The target is a plasmid stabilization protein from Actinomycetes.

Target sequence: MTVRLTDLAVRDLTEARDHYRAIGEGLESQLLDQLDRVVDRLITFPKGAPPVDGFPGVRRARMRQFPYGVFYRLDGDDILILRVVHTRRDAPELG

Starting binder sequence: MDELAERFFRLSPEEQERYYRRFRRYMLRRGFTPKTIERFIEAFRKGRDAGYLGYYLFLNFLAAQ

Backbone model:
């Protein structure tokens, strides 16, 4: 099992990083720590996050300390992270 | 998955450094800061438990080379 990120997910990371870097340097590091915890949870429990209505095969894992969701799907034995977006985007463009 | 990482770590230090330089340039173009990039490289060097995001970002970069 491996973890891959789409180009959109990587762009989402830079946008989230820029947002919190503007607020404070320590918040950027805390955001990255929480993303590491989410990825750990995805590896441990690939089907643990709830499905996303209207997007077959897509699941959303929440970050605990930040208002972001990690949208992903299972692609065979792999985890494909599709988006990392603010929770006010309940149904972001996927793909 | 660890197979590609194992092959990478068997490369000479000079060869490994070439990949780190390419990764840094690639990530800078995508808008990451040097501090964050070094965090990702360190996660790869220490193993995925040191930072899952950085580990897989570097591993995916290697796979695309």
């Amino acid at each position: 099992m491996t973890v891959r990120l789409t180009d959109l997910a990587v762009r989402d990371l830079t946008e989230a990083r820029d947002h919190y870097r503007a607020i404070g340097e320590g918040l950027e590091s805390q955001l990255l720590d929480q993303l590491d915890r989410v990825v750990d949870r995805l590896i441990t429990f690939p089907k643990g996050a709830p499905p996303v209505d209207g997007f077959p095969g897509v699941r959303r894992a929440r970050m605990r300390q930040f208002p972001y969701g990690v949208f992903y799907r299972l692609d065979g034995d792999d985890i494909l992270i599709l988006r990392v977006v603010h929770t006010r985007r309940d149904a972001p463009e996927l793909g | 998955m660890d197979e590609l990482a194992e092959r990478f770590f068997r490369l000479s230090p000079e060869e490994q450094e070439r990949y780190y330089r390419r990764f840094r340039r690639y990530m800078l173009r995508r808008g990451f800061t040097p501090k964050t990039i070094e965090r990702f490289i360190e996660a790869f060097r220490k193993g995925r438990d040191a930072g899952y995001l950085g580990y897989y970002l570097f591993l995916n970069f290697l796979a695309a080379q």

Every structure and every verdict on binding here comes from computation, with nothing measured.

What happens when the starting binder takes F32W and Y52P together? Predicted affinity is higher, and this variant becomes the incumbent, the design to build on and beat. In a binder loop, F32 lies against target V10 and T14; the larger tryptophan covers L13, T14 and R17 and hydrogen bonds to T14. In helix 4, proline touches target D36 and V39, giving up tyrosine's contacts with D40 and I43 and its backbone hydrogen bond to D36. Either substitution could supply the gain.

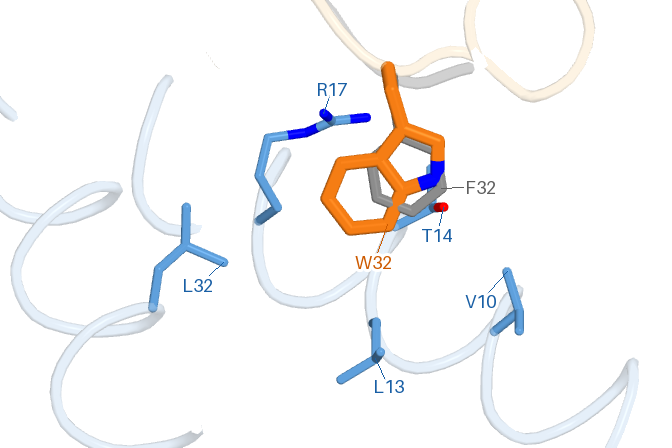
F32W beside target L13, T14 and R17, with the old side chain gray, the new one orange and target residues blue. Here and below, any dashes link polar atoms that lie close in one sampled model; the text follows the consensus of the predictions, so the two can differ.

How do R39H and Y56W fare? The variant is predicted to bind far more weakly. R39, in binder helix 3, rests on target L32 and forms salt bridges with D33 and D36, whereas histidine, shorter and mostly uncharged, holds no steady contact. In helix 4, W56 still meets target T2 and V3 but not I43. The lost bridges are a plausible cause, though the pair cannot establish that.

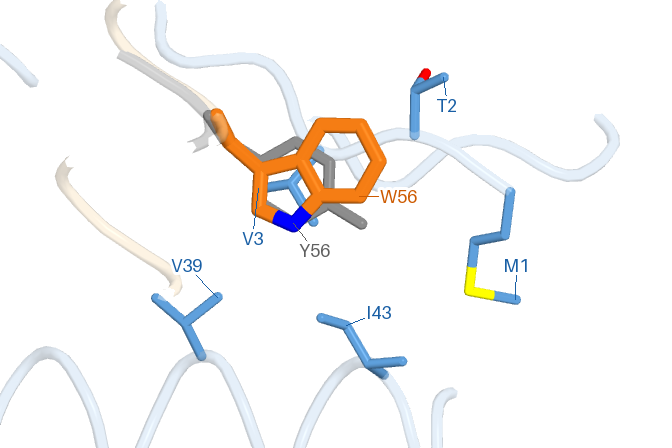
Y56W near target T2, V3 and I43.

What about T33Q with P52V? Predicted affinity falls sharply. Binder loop residue T33 only grazes target R17, R21 and E28, while glutamine settles against R21. V52 touches target V39 and D40 and makes a backbone hydrogen bond to D36. These contacts do not explain the loss.

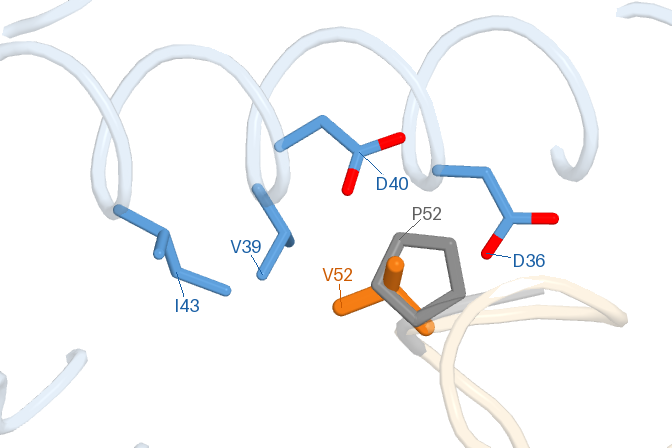
P52V with target D36, V39, D40 and I43.

And P52R on its own? Binding is predicted to be much weaker. Where proline meets target D36 and V39, arginine reaches V39, D40 and I43 and forms a salt bridge with D40. An added charge pair is evidently no guarantee of improvement.

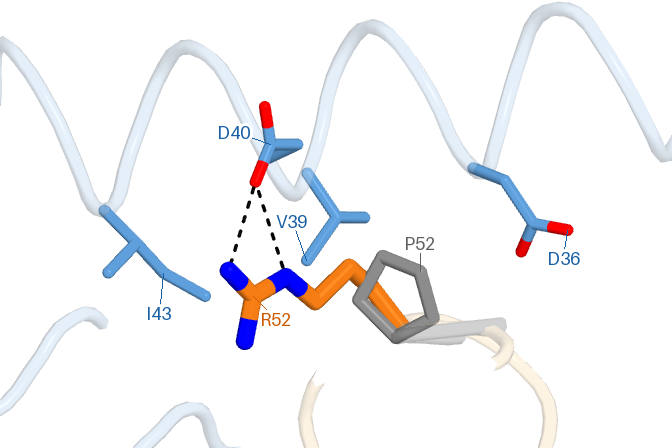
P52R near target D36, V39, D40 and I43.

What does R39Q do? It lowers predicted affinity. Neutral glutamine keeps neither the salt bridges to target D33 and D36 nor the contact with L32, and binder T36 loses its hydrogen bond to target E28. This single substitution suggests that the acidic patch favors a long, positive side chain.

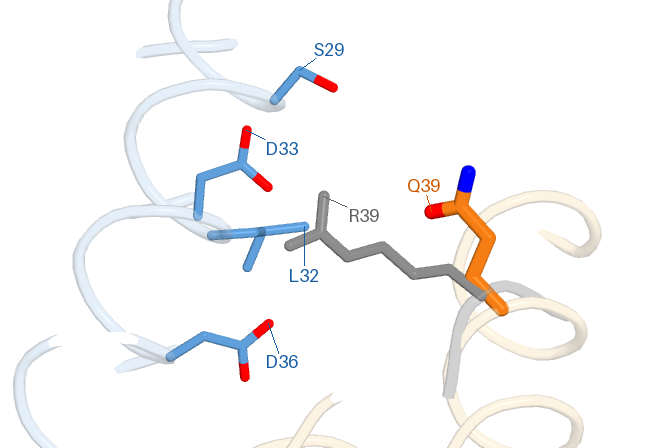
R39Q beside target L32, D33 and D36.

How does the binder respond to F40L? It is predicted to bind more weakly. F40, in helix 3, just brushes target L32, and leucine makes no lasting contact. So faint a touch explains little; perhaps the ring also supports the binder's own fold.

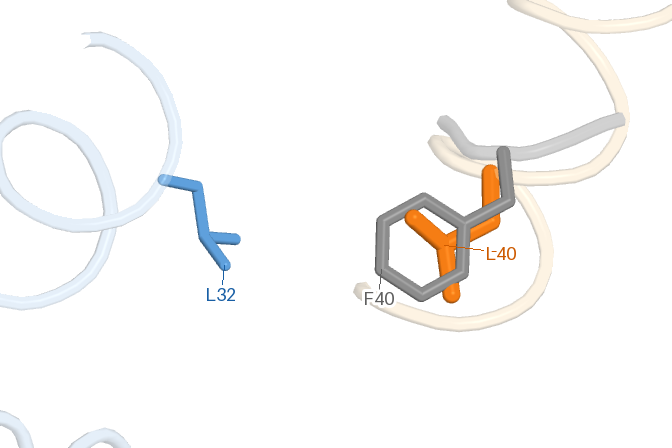
F40L next to target L32.

What if R39H comes with N60E? Predicted affinity is far lower, and the complex cannot be modelled reliably. In the incumbent, N60 in helix 4 hydrogen bonds to the backbone of target V3 and leans on R4, while binder R39 bridges to the target's aspartates. Disturbing both anchors may be too much, but there are no trustworthy new contacts to inspect.

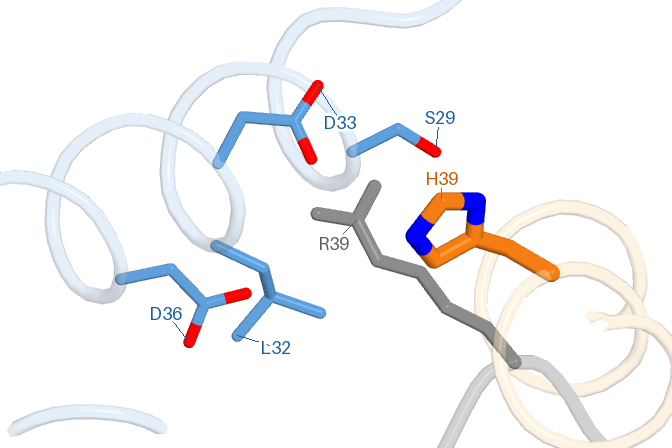
R39H with target S29, L32, D33 and D36.

Where does P52V alone leave us? With much lower predicted affinity, so valine is damaging even without T33Q. It keeps proline's contacts with target D36 and V39, adding D40 and a backbone hydrogen bond to D36. Since arginine also loses here, proline's value may lie in how its ring constrains the binder's backbone.

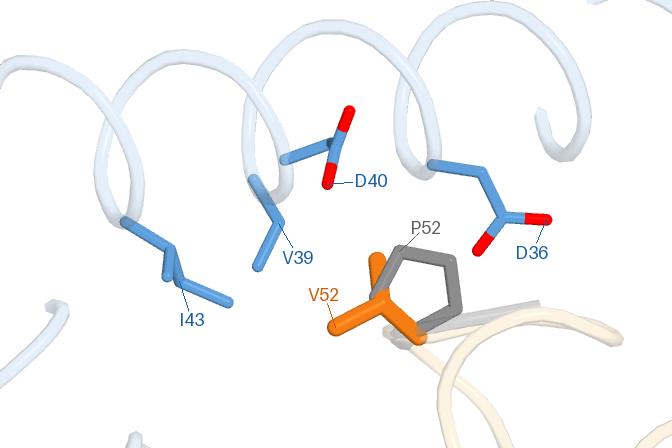
P52V beside target D36, V39 and D40.

What comes of pairing R30L with T36I? The variant is predicted to bind more tightly and becomes the incumbent. In binder helix 2, R30 scarcely reaches target T14, whereas L30 has a backbone hydrogen bond to R17. In helix 3, I36 exchanges threonine's hydrogen bond to target E28 for packing against it, and stays on L32. Binder W32 loses its hydrogen bond to target T14. Nonpolar packing may outweigh the lost bonds, but neither substitution can claim the credit alone.

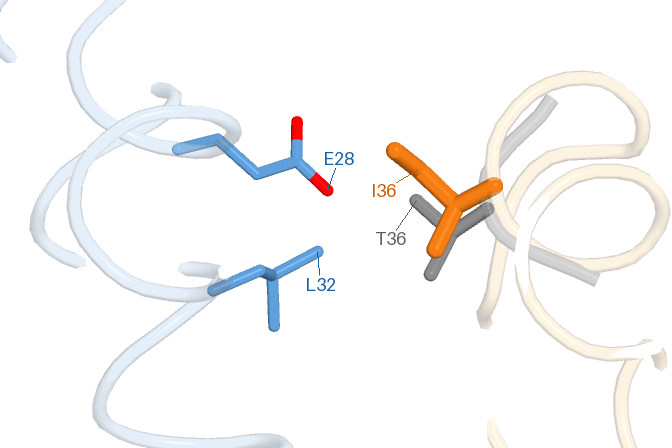
T36I with target E28 and L32.

How about W32K and N60Q? Predicted affinity drops steeply. The binder's tryptophan now spreads over target L13, T14, R17 and L32; lysine instead hydrogen bonds to T14 and the backbone of V10. Binder N60 bonds to the backbones of target V3 and L5 and touches R4, while glutamine keeps only the L5 bond. A slender, charged chain probably replaces a broad ring poorly, though both changes may contribute.

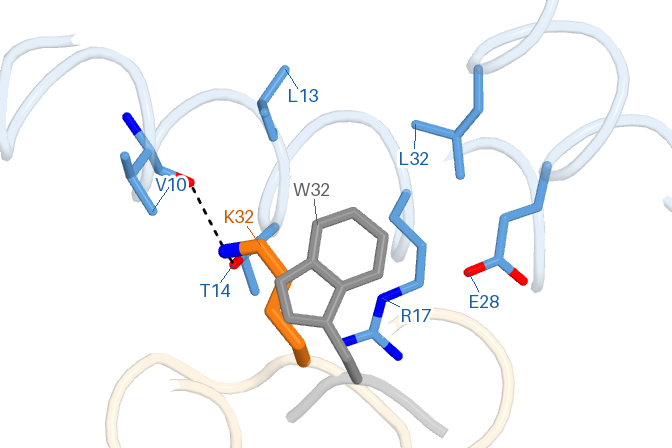
W32K among target V10, L13, T14, R17 and L32.

What follows from I36Q with L53M? Much weaker predicted binding. Q36 trades isoleucine's packing on target E28 and L32 for hydrogen bonds to R17 and E28. In helix 4, M53 retains leucine's contact with target L35 and its backbone bond to D36, but binder N60 lets go of target V3 and R4. The result fits a nonpolar preference at binder position 36 without isolating it.

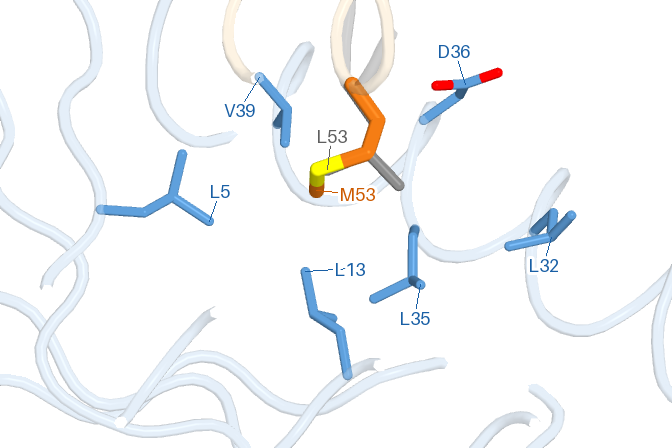
L53M near target L5, L13, L35 and D36.

Does N60R change anything? Predicted affinity is higher, making this variant the incumbent. Arginine gives up target V3 and R4, keeps the hydrogen bond to the backbone of L5, and gains a salt bridge with D7 and contact with V10. Its length and charge seem suited to an acid beside a nonpolar residue. Elsewhere, binder P52 picks up target D40, and binder W32 leaves target L13.

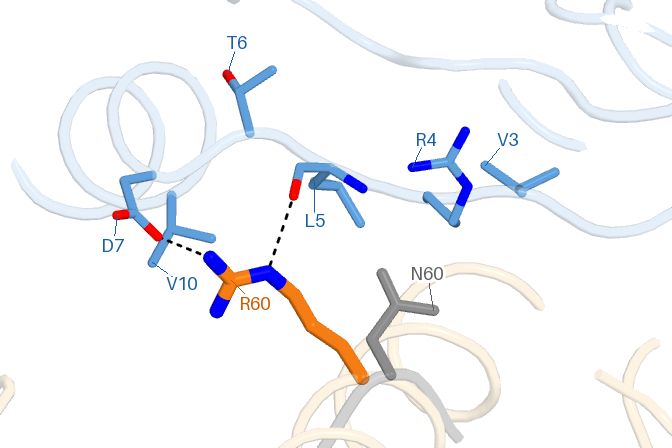
N60R beside target L5, D7 and V10.

What is the effect of L30V with R60Q? The pair is predicted to bind far more weakly. V30 loses the backbone hydrogen bond to target R17 and only skims V10 and T14. Q60 holds the backbone of target L5 but loses D7 and V10, which plausibly costs affinity. Binder G31 also shifts its backbone bond from target R21 to R17, so the blame may be shared.

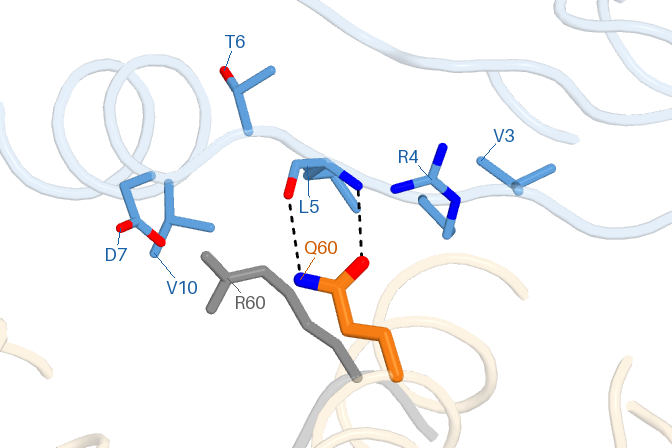
R60Q near target L5, D7 and V10.

And two tryptophans, L30W and T33W? Predicted affinity is much lower, with no dependable placement on the target. In the incumbent, L30 has its backbone bond to target R17, and T33 hardly meets target R21. Two bulky rings might crowd the binder's loop region, but that remains a guess.

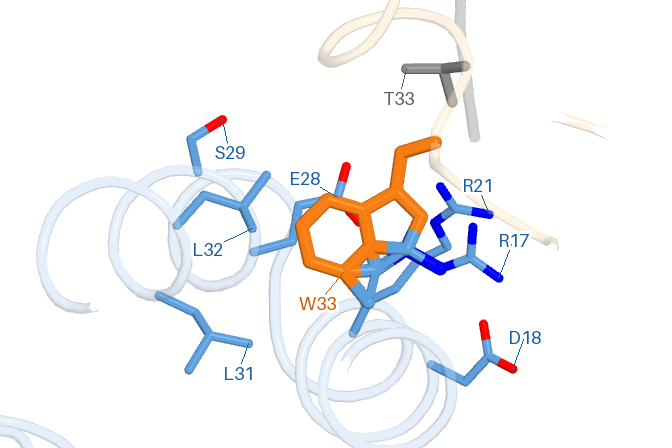
T33W with target R17, R21 and E28.

How does P52F compare with the incumbent? Its predicted binding is far weaker. Proline sits on target D36, V39 and D40; phenylalanine contacts V3, L5 and V39, with a backbone bond to D36. Binder Y56 moves from target T2 and V3 to R4 and L5, and binder R39 loses its bridge to target D36. The ring appears to unsettle other anchors, although the loss of proline is what the valine, arginine and phenylalanine variants share.

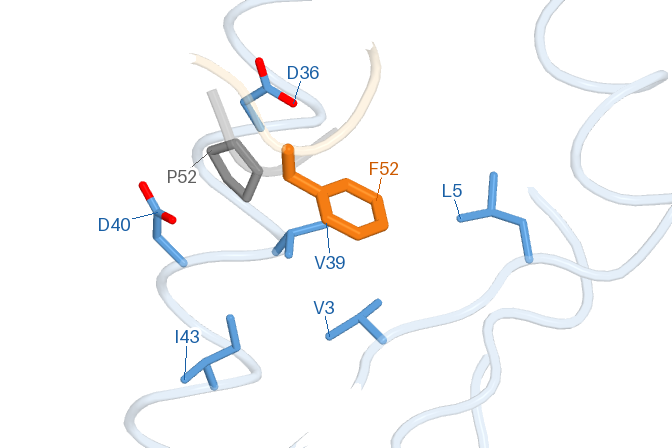
P52F among target V3, L5, D36 and V39.

What do L30N and L53I bring? Predicted affinity is about the same, so the incumbent stays. N30 preserves the backbone bond to target R17. I53 keeps leucine's links to target L35 and D36 and adds packing on D36 and V39. Both substitutions may be tolerated, or their effects may cancel.

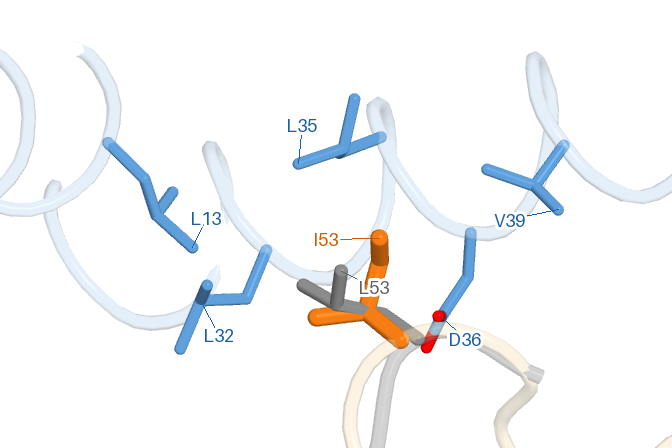
L53I beside target L35, D36 and V39.

The best design overall carries R30L, F32W, T36I, Y52P and N60R, and is predicted to bind far more tightly than the start, with a confidently modelled interface.

Its sequence: MDELAERFFRLSPEEQERYYRRFRRYMLRLGWTPKIIERFIEAFRKGRDAGPLGYYLFLRFLAAQ

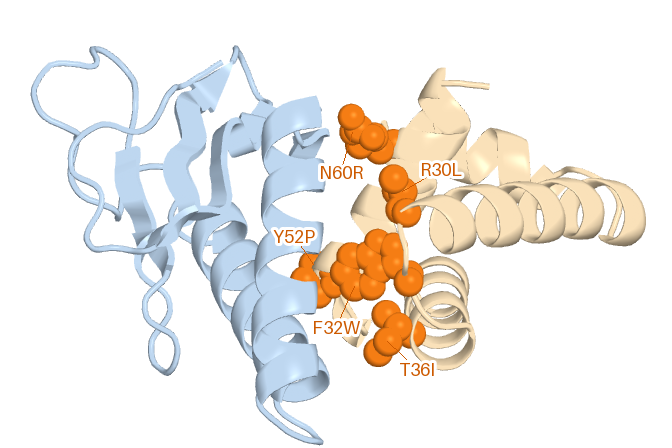
The final complex, with the target pale blue, the binder pale orange and side chains that differ from the start as orange spheres.

What, then, does this target want from a binder? The predictions favor nonpolar contact around target L32 and L35, supplied by binder W32, I36, F40 and a branched aliphatic residue at 53, with the broad W32 ring also covering target T14 and R17. They favor long, positive side chains opposite the acids: binder R39 for target D33 and D36, and binder R60 for target D7. Proline is preferred at binder position 52, while Y56 covers target T2 and V3, and binder L30 and G31 make backbone bonds to target R17 and R21.

The predictions argue against replacing binder P52, removing the charge at 39 or shrinking F40. Less certainly, because the substitutions come in pairs, they disfavor lysine at 32, glutamine at 36 or 60, and tryptophans at both 30 and 33. They also caution against giving up established packing simply to gain a hydrogen bond.